Antibody mutations against a Bacillales isopropylmalate synthase

The target is isopropylmalate synthase from Bacillales, possibly just one domain of it: MNQMELVRFFMSASDADIQRFMRKKTGIELSLQEIQQLRPLLAGANMSWLLSGVPKDVLKRVDKVIGKEKRKQLMNLLN

The starting antibody Fv, numbered sequentially along each chain, is: VH: EVQLVESGGGLVQPGGSLRLSCAASGFTSDASMETWVRQAPGKGLEWVSYIIGRNGKKYYADSVKGRFTISRDNSKNTLYLQMNSLRAEDTAVYYCAREELQSDGTITQVWGQGTLVTVSS VL: DIQMTQSPSSLSASVGDRVTITCQASQDILNILNWYQQKPGKAPKLLIYDATSLETGVPSRFSGSGSGTDFTFTISSLQPEDIATYYCQQLLSTPFTFGQGTKVEIK

The two are predicted to dock like this:
Amino acid sequence: MNQMELVRFFMSASDADIQRFMRKKTGIELSLQEIQQLRPLLAGANMSWLLSGVPKDVLKRVDKVIGKEKRKQLMNLLN
Amino acid sequence: EVQLVESGGGLVQPGGSLRLSCAASGFTSDASMETWVRQAPGKGLEWVSYIIGRNGKKYYADSVKGRFTISRDNSKNTLYLQMNSLRAEDTAVYYCAREELQSDGTITQVWGQGTLVTVSS
Amino acid sequence: DIQMTQSPSSLSASVGDRVTITCQASQDILNILNWYQQKPGKAPKLLIYDATSLETGVPSRFSGSGSGTDFTFTISSLQPEDIATYYCQQLLSTPFTFGQGTKVEIK
């Protein structure tokens, strides 16, 4: 799974479906509130995320929502 | 002047193997992504494989998985495509392409001239 | 796999005409779509990335618009050197599929 595929899923699926998918595919537990707060942070995705990864400023904002440990686990499962 | 030059194409029998090379010159930074795209005679473009510069992750079209391997030799600044178990439907011009994300946020892309692979008995 | 369907397959227009090519994705691809020009016997050339961004050096008569599933490529005033086949490509999900191409000719 690449980072763009995950972004599309977060933008298009229900909070419950995202929570279920993340638990099943990654083992990462995200609350519905965390999912709601993550969604707007991902809205700016573009080709540069494919080429060089998620920008550091976006990663810092993700850390504030789910914590560094969950964020690192998630990034290790993505490309 | 930046340049990509493919080589290694030719005539090969079904079931055979071939290794394509894509030599890069003139680039001052590392590639963000390198790609193989093929085009059968008279047909459209088909994505084959890519490799990501930052993490070395490799991806393949289903039609080539298990038969083709993309790789990179950093010391030679050269991209490779190892093609095994070749089939008639692999007959195509094979292009390499290189993408770089620039410091100003723009994307630049360079293509090679292509190399013809013909798979025929 | 995400299918990319271009329309039309071919077109013929006069110098100075506005040319419009459409590309439809079978799934939402955000704006992660490139447009390419390929002249006979040559490699493709990137014109537009992220649906709307022109690559450096691409003439301003080329433009792109759209997001989601419906995308449009426009040549505002067709020039003789614009004879080529044009392709869209989605880069959201592997395989990074291309449209089937649109051949543009001068009347």

All the structures and binding effects described here are computed predictions rather than measurements.

The first mutant changes heavy-chain isoleucine 52 to leucine in CDR-H2, where the isoleucine only grazes the target's Leu50. By the model, it is about as likely to bind as the starting design, which remains the incumbent, meaning the best design so far. The leucine grazes the same residue. Both side chains are hydrophobic and equal in size, so moving the branch point probably matters little for such a light contact.

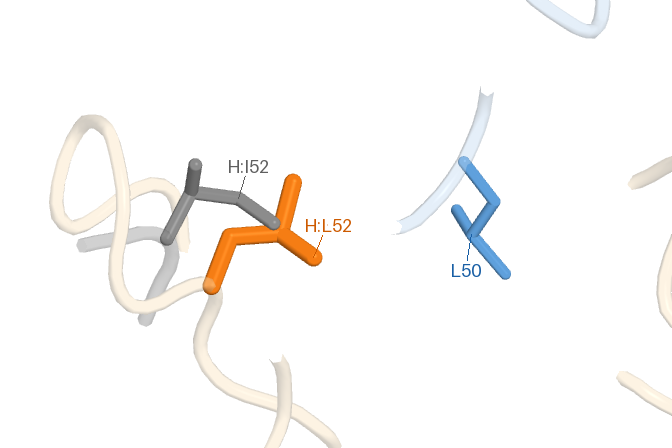
Heavy-chain isoleucine 52 to leucine beside target Leu50, with the old side chain in gray, the new one in orange and the target in blue. Dashes in these pictures mark polar contacts in a single prediction; the text goes by what most predictions agree on, which may be fewer bonds.

Next is light-chain leucine 92 to arginine, in CDR-L3. The leucine rests against Met4 and Arg8 in a target helix, and its backbone hydrogen-bonds to target Asn2. The model finds this mutant far less likely to bind, and it is dropped. No reliable bound arrangement emerges, so there are no new contacts to read. A plausible explanation is that arginine gives up a compact hydrophobic contact while bringing a positive charge close to the target's own Arg8.

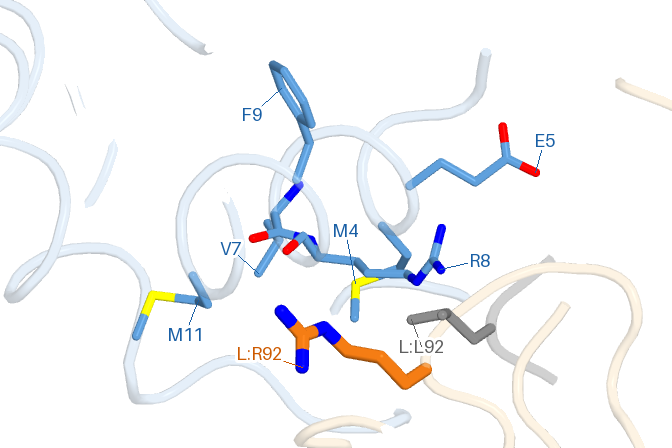
Light-chain leucine 92 to arginine, with target residues including Met4, Glu5 and Arg8.

In CDR-H1, heavy-chain serine 32 to isoleucine replaces a small polar residue that sits against target Leu51. Predicted binding becomes much less likely, so the serine stays. The model cannot place this antibody on the target with confidence. A hydrophobic side chain next to a leucine sounds reasonable, but isoleucine is bulkier and branches at its beta carbon, and the site may lack the room.

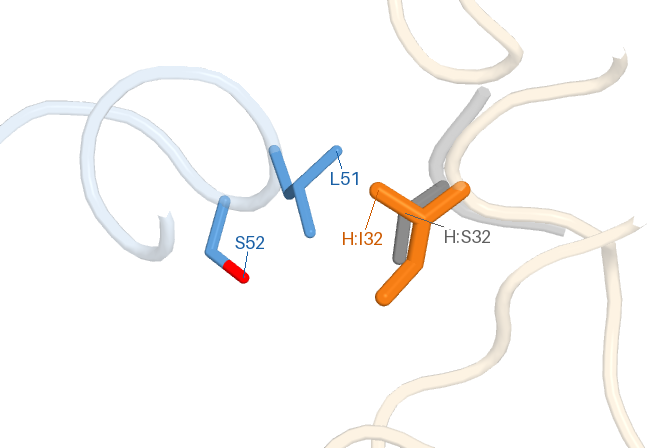
Heavy-chain serine 32 to isoleucine, near target Leu51 and Ser52.

Light-chain aspartate 50 to tyrosine alters CDR-L2. The aspartate lies against target Asn46 and Met47 and accepts a hydrogen bond from the Met47 backbone. This mutant is far less likely to bind, by the model, and is set aside. Its position on the target is uncertain. A short carboxylate is well suited to meeting a backbone NH near the start of a helix, and tyrosine probably cannot reproduce that geometry.

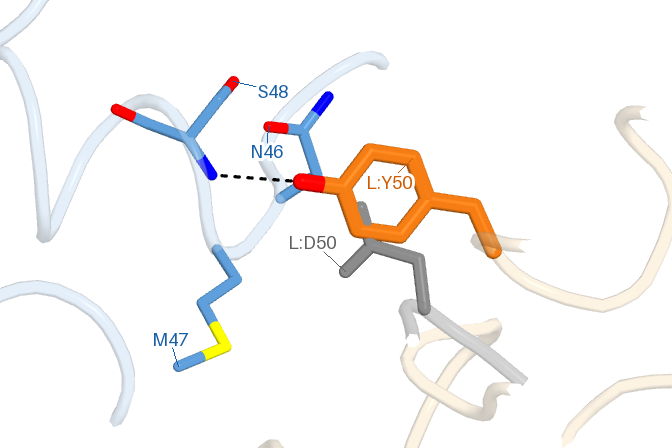
Light-chain aspartate 50 to tyrosine, shown with target Asn46, Met47 and Ser48.

With light-chain phenylalanine 96 to tyrosine, a hydroxyl is added to a CDR-L3 ring that contacts target Leu50. The model rates binding less likely, and the incumbent stands. The predicted complex is too uncertain to show what the hydroxyl does. It may crowd its neighbors or end up buried without a hydrogen-bond partner, either of which would be costly in a hydrophobic contact.

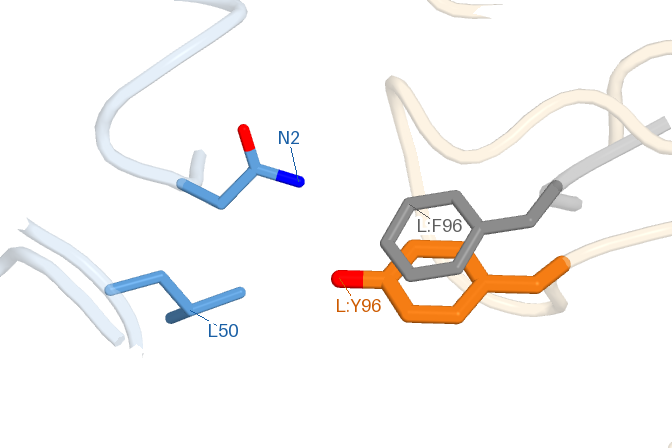
Light-chain phenylalanine 96 to tyrosine, with target Asn2 and Leu50.

Light-chain leucine 92 to tyrosine returns to the residue that lies against target Met4 and Arg8 and bonds through its backbone to Asn2. The mutant comes out less likely to bind in the model, though the drop is smaller than with arginine, and it is not kept. Again there is no dependable picture of the complex. Since a neutral ring also loses ground, charge is unlikely to be the whole story, and leucine's size and shape probably matter too.

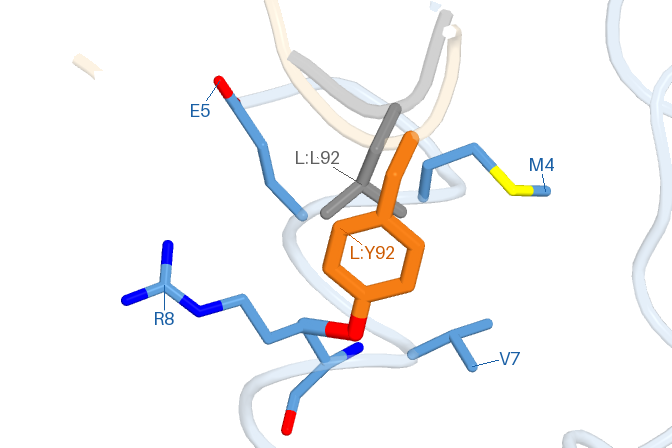
Light-chain leucine 92 to tyrosine, facing target Met4, Glu5, Val7 and Arg8.

Light-chain leucine 30 to alanine shortens a CDR-L1 side chain that just brushes target Val7 and Arg8. By the model, this makes binding less likely, so the leucine is retained. The alanine has no consistent contact with the target, and the rest of the interface shifts. Heavy-chain Ala31 and Ile52 pick up target Ser52 and Leu50, respectively, and heavy-chain Tyr59 bonds to the target's Met1 backbone. Meanwhile heavy-chain Ser32 and Met33 lose target Leu51, and light-chain Asp50 loses its bond to the target's Met47 backbone. Even a light touch at this position may help seat the antibody.

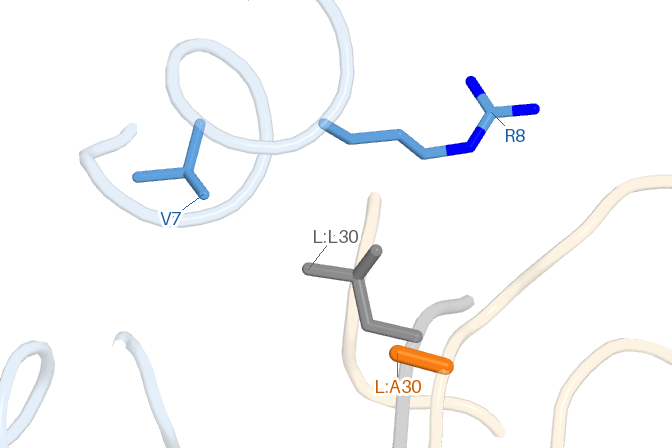
Light-chain leucine 30 to alanine, near target Val7 and Arg8.

Another mutant takes light-chain aspartate 50 to tryptophan, replacing the residue that touches target Asn46 and Met47 and bonds to the Met47 backbone. Binding is much less likely according to the model, and the aspartate stays. As with tyrosine, no trustworthy placement is found. Both aromatics add bulk and remove the carboxylate, so either could be responsible, but the site seems to prefer a short hydrogen-bond acceptor.

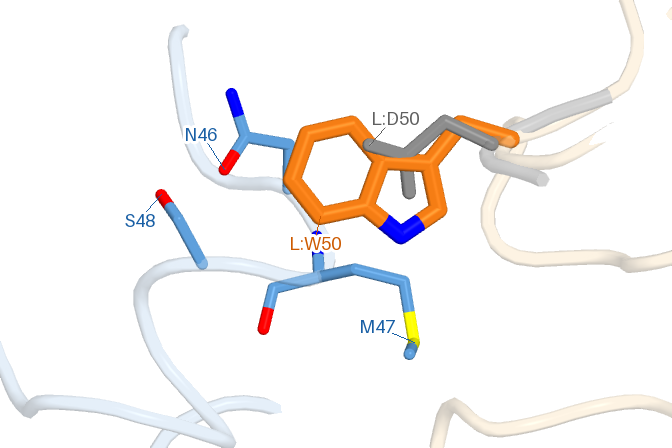
Light-chain aspartate 50 to tryptophan, laid onto the earlier design's pose beside target Asn46, Met47 and Ser48.

Heavy-chain serine 32 to valine puts a small branched hydrophobe where the serine meets target Leu51. The model judges it far less likely to bind, leaving the incumbent in place. The way it would sit on the target is unresolved. Valine is shorter than isoleucine but shares its beta branch, which suggests that width close to the backbone is the difficulty.

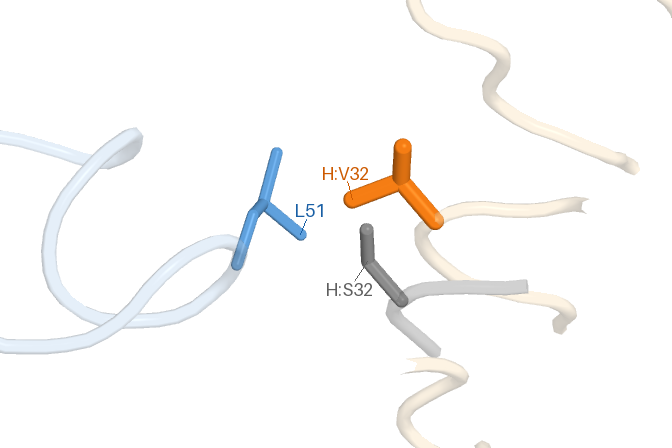
Heavy-chain serine 32 to valine, next to target Leu51.

Heavy-chain serine 32 to alanine removes the hydroxyl from that same contact with target Leu51. This mutant is more likely to bind, by the model, and becomes the incumbent. The alanine itself only skims Leu51, but other heavy-chain residues gain contacts: Ala31 meets target Ser52, Ile52 settles against target Leu50, and Tyr50 hydrogen-bonds to target Asn79. In exchange, heavy-chain Met33 loses target Leu51 and light-chain Leu91 loses target Leu50. Taken with valine and isoleucine, this suggests that a very small side chain here lets the surrounding loops fit better.

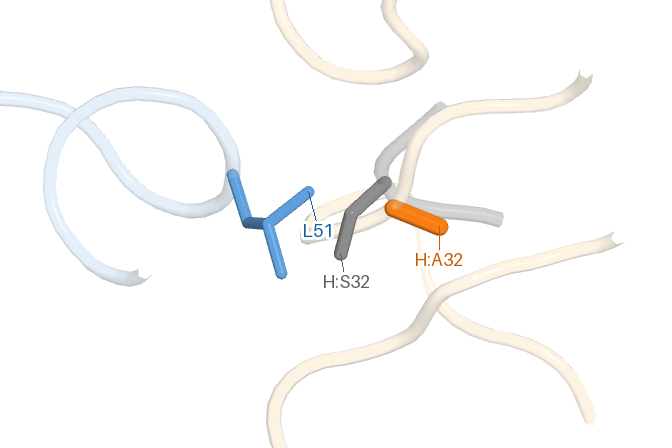
Heavy-chain serine 32 to alanine, beside target Leu51.

On that background, heavy-chain tyrosine 59 to leucine changes a CDR-H2 ring lying against Asn79, the target's last residue. The modelled likelihood of binding falls, and the tyrosine is kept. Leucine makes no lasting target contact. Heavy-chain Ala31 also loses target Ser52, and the backbone of light-chain Asp28 loses a hydrogen bond to target Arg8. The longer, flatter tyrosine probably reaches the end of the target chain in a way leucine cannot.

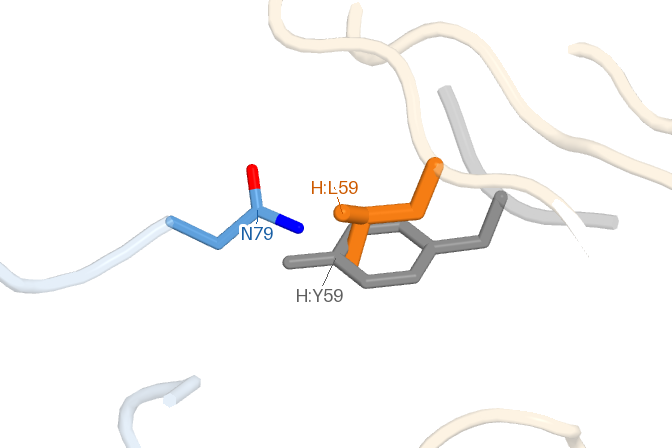
Heavy-chain tyrosine 59 to leucine, near target Asn79.

In CDR-H3, heavy-chain glutamate 99 to methionine replaces an acid that makes only glancing contact with target Met47 and Leu51. The model makes this one more likely to bind, and it takes over as incumbent, carrying heavy-chain Ala32 with it. The methionine nestles against both target residues. Light-chain Leu30 and Asn34 gain contacts with target Val7 and Met47, respectively, although heavy-chain Ala31 loses target Ser52 and heavy-chain Arg54 loses its bond to the target's Leu50 backbone. The likely reason for the gain is that a flexible nonpolar chain covers this hydrophobic patch without the cost of stripping water from a carboxylate.

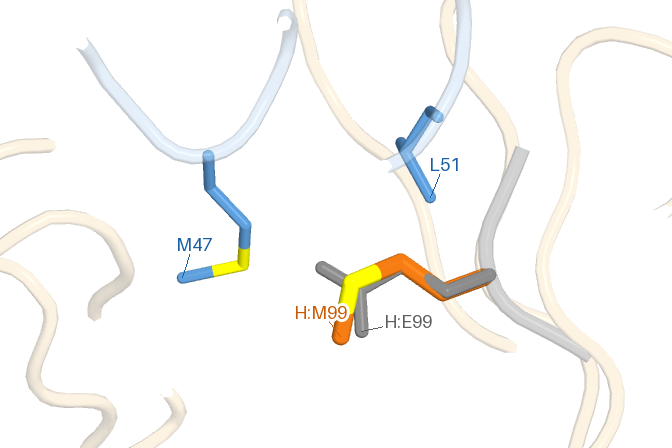
Heavy-chain glutamate 99 to methionine, with target Met47 and Leu51.

Heavy-chain serine 29 to threonine affects a CDR-H1 residue with no regular target contact. Binding is neither more nor less likely to any clear degree in the model, so the incumbent is unchanged. The threonine also stays clear of the target, which is presumably why its extra methyl makes no difference.

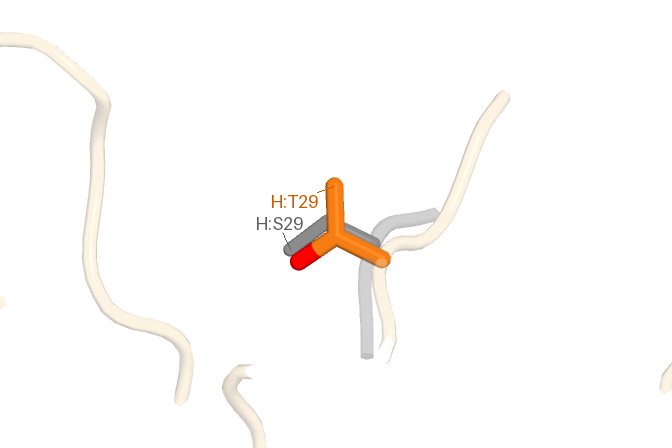
Heavy-chain serine 29 to threonine, with no target residue close enough to be drawn.

Heavy-chain isoleucine 107 to aspartate changes another CDR-H3 residue that presses against target Met47 and Leu51. By the model, the result is far less likely to bind, and it is discarded. The aspartate no longer holds on to the target. Heavy-chain Ala32 and Met33 move onto target Leu51, but Met33 loses target Leu50, light-chain Asn34 loses target Met47, and light-chain Asp50 loses its backbone partner there. This looks like the reverse of the mutation at heavy-chain 99, with a charge now placed against a patch that favors nonpolar cover.

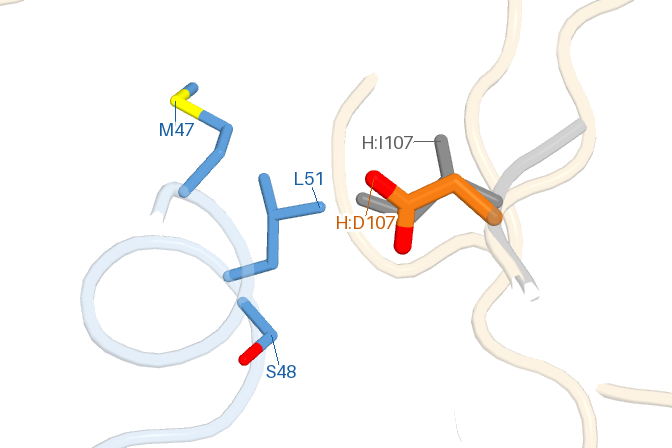
Heavy-chain isoleucine 107 to aspartate, near target Met47, Ser48 and Leu51.

The next mutant combines heavy-chain alanine 32 to threonine, light-chain isoleucine 32 to tyrosine and light-chain phenylalanine 96 to methionine. Beforehand, the alanine skims target Leu51, the isoleucine in CDR-L1 contacts target Met4 and Asn46, and the phenylalanine contacts target Leu50. Together they leave the antibody less likely to bind in the model, and none is carried forward.

The threonine still skims target Leu51. The tyrosine keeps the isoleucine's partners and adds target Ala45, including a backbone hydrogen bond, while the methionine falls out of steady contact. Heavy-chain Arg54 regains its bond to the target's Leu50 backbone, but heavy-chain Met33 loses target Leu50, and light-chain Leu30 and Asn34 lose target Val7 and Met47. Thinner coverage of Leu50 and a beta branch at heavy-chain 32 are both plausible causes, though the mutations cannot be judged separately.

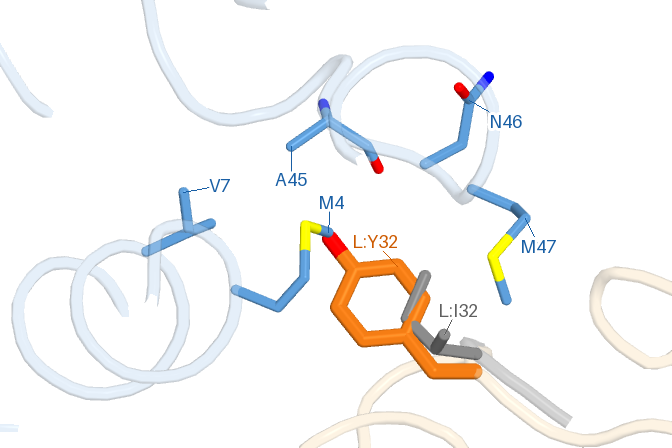
Light-chain isoleucine 32 to tyrosine, with target residues including Met4, Ala45 and Asn46.

Light-chain leucine 30 to lysine replaces a side chain that now rests against target Val7 and Arg8. The model considers binding much less likely, so the incumbent holds. The lysine keeps Val7 and hydrogen-bonds to the target's Ala43 backbone, but no longer lies against Arg8. That lost packing may contribute, although the contacts do not explain so large a drop. A new hydrogen bond evidently does not guarantee a better prediction.

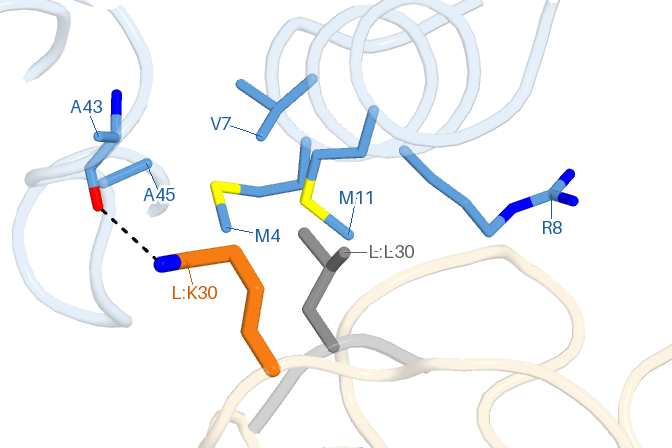
Light-chain leucine 30 to lysine, with target residues including Val7, Arg8 and Ala43.

Light-chain serine 93 to alanine removes a CDR-L3 hydroxyl from a residue that touches and hydrogen-bonds to target Glu5. This mutant is less likely to bind, by the model, and the serine remains. Alanine still touches Glu5 but cannot make the side-chain bond. Light-chain Asp28 also loses its backbone bond to target Arg8, and light-chain Leu30 comes away from target Val7 and Arg8. The hydroxyl probably helps hold the light chain in register along this helix.

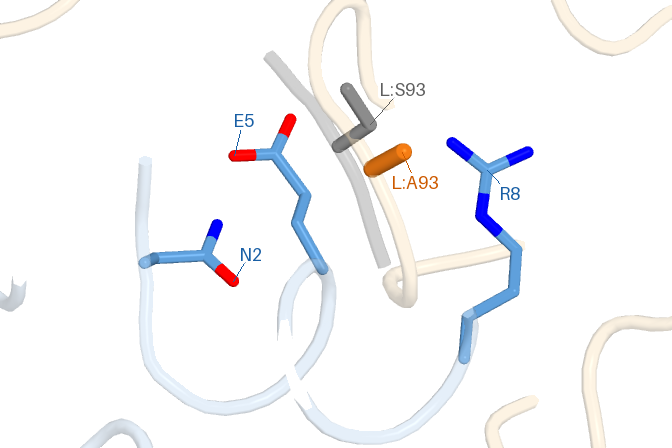
Light-chain serine 93 to alanine, with target Asn2, Glu5 and Arg8.

Heavy-chain isoleucine 52 to leucine is then combined with light-chain leucine 30 to arginine and light-chain leucine 91 to asparagine. In the incumbent, these residues contact target Leu50, target Val7 and Arg8, and target Met47, respectively. The combination is more likely to bind according to the model, and it becomes the incumbent with all three mutations.

Heavy-chain Leu52 and light-chain Asn91 keep their predecessors' partners. Light-chain Arg30 stays against target Val7 and Arg8 while hydrogen-bonding to the backbones of target Ala43 and Ala45. Elsewhere, heavy-chain Arg54 recovers its bond to the target's Leu50 backbone, light-chain Ile32 and Asp50 gain target Met47 and Asn46, and light-chain Asn34 loses target Met47. Unlike lysine, arginine preserves the packing, and its broad guanidinium can bridge backbone carbonyls. That is an appealing explanation, but it is not isolated here: the light-chain 91 mutation is never tested alone, and the heavy-chain 52 mutation is neutral only as tested on the starting design.

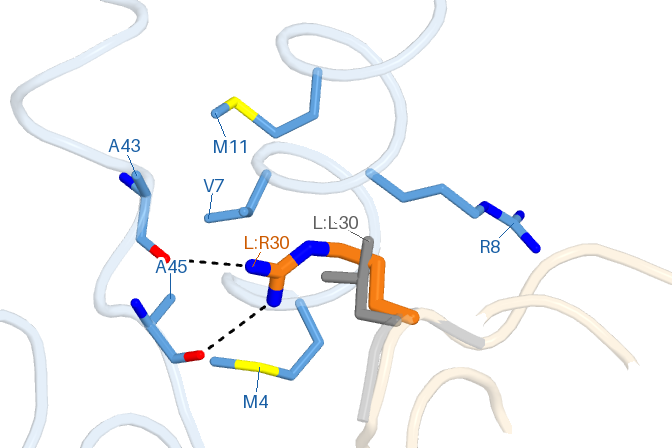
Light-chain leucine 30 to arginine, with target residues including Val7, Arg8, Ala43 and Ala45.

That mutant is the best design overall. It carries heavy-chain Ala32, Leu52 and Met99 with light-chain Arg30 and Asn91. The model places it on the target confidently and finds it far more likely to bind than the starting antibody.

Its sequence is: VH: EVQLVESGGGLVQPGGSLRLSCAASGFTSDAAMETWVRQAPGKGLEWVSYILGRNGKKYYADSVKGRFTISRDNSKNTLYLQMNSLRAEDTAVYYCARMELQSDGTITQVWGQGTLVTVSS VL: DIQMTQSPSSLSASVGDRVTITCQASQDIRNILNWYQQKPGKAPKLLIYDATSLETGVPSRFSGSGSGTDFTFTISSLQPEDIATYYCQQNLSTPFTFGQGTKVEIK

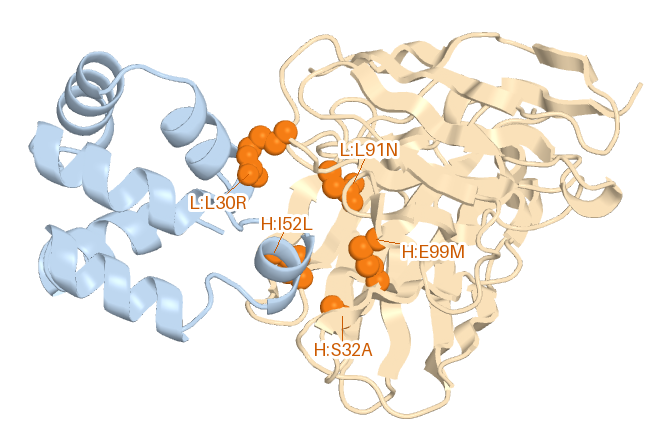
The final complex, with the target in pale blue, the antibody in pale orange and the side chains that differ from the start as orange spheres.

Overall, the predictions favor nonpolar cover for the target's Met47, Leu50 and Leu51. Heavy-chain Met99 and Ile107 cover Met47 and Leu51, and an acid is less favorable at either position. Leu50 is met by heavy-chain Met33 and Leu52 and by light-chain Phe96, where even an added hydroxyl is disfavored. Heavy-chain 32 does best as alanine, and beta-branched residues there are best avoided.

Around that patch, the predictions favor well-fitted polar contacts: light-chain Asp50 at the target's Met47 backbone in preference to a large aromatic, light-chain Ser93 at target Glu5, and heavy-chain Tyr59 against target Asn79. Along the target's Met4 to Arg8 stretch, they prefer leucine at light-chain 92 over arginine or tyrosine. Light-chain 30 appears to need a side chain that lies against both target Val7 and Arg8, which alanine and lysine fail to do. Arginine does so and also reaches the target backbone at Ala43 and Ala45, though its support comes only from the combined mutant.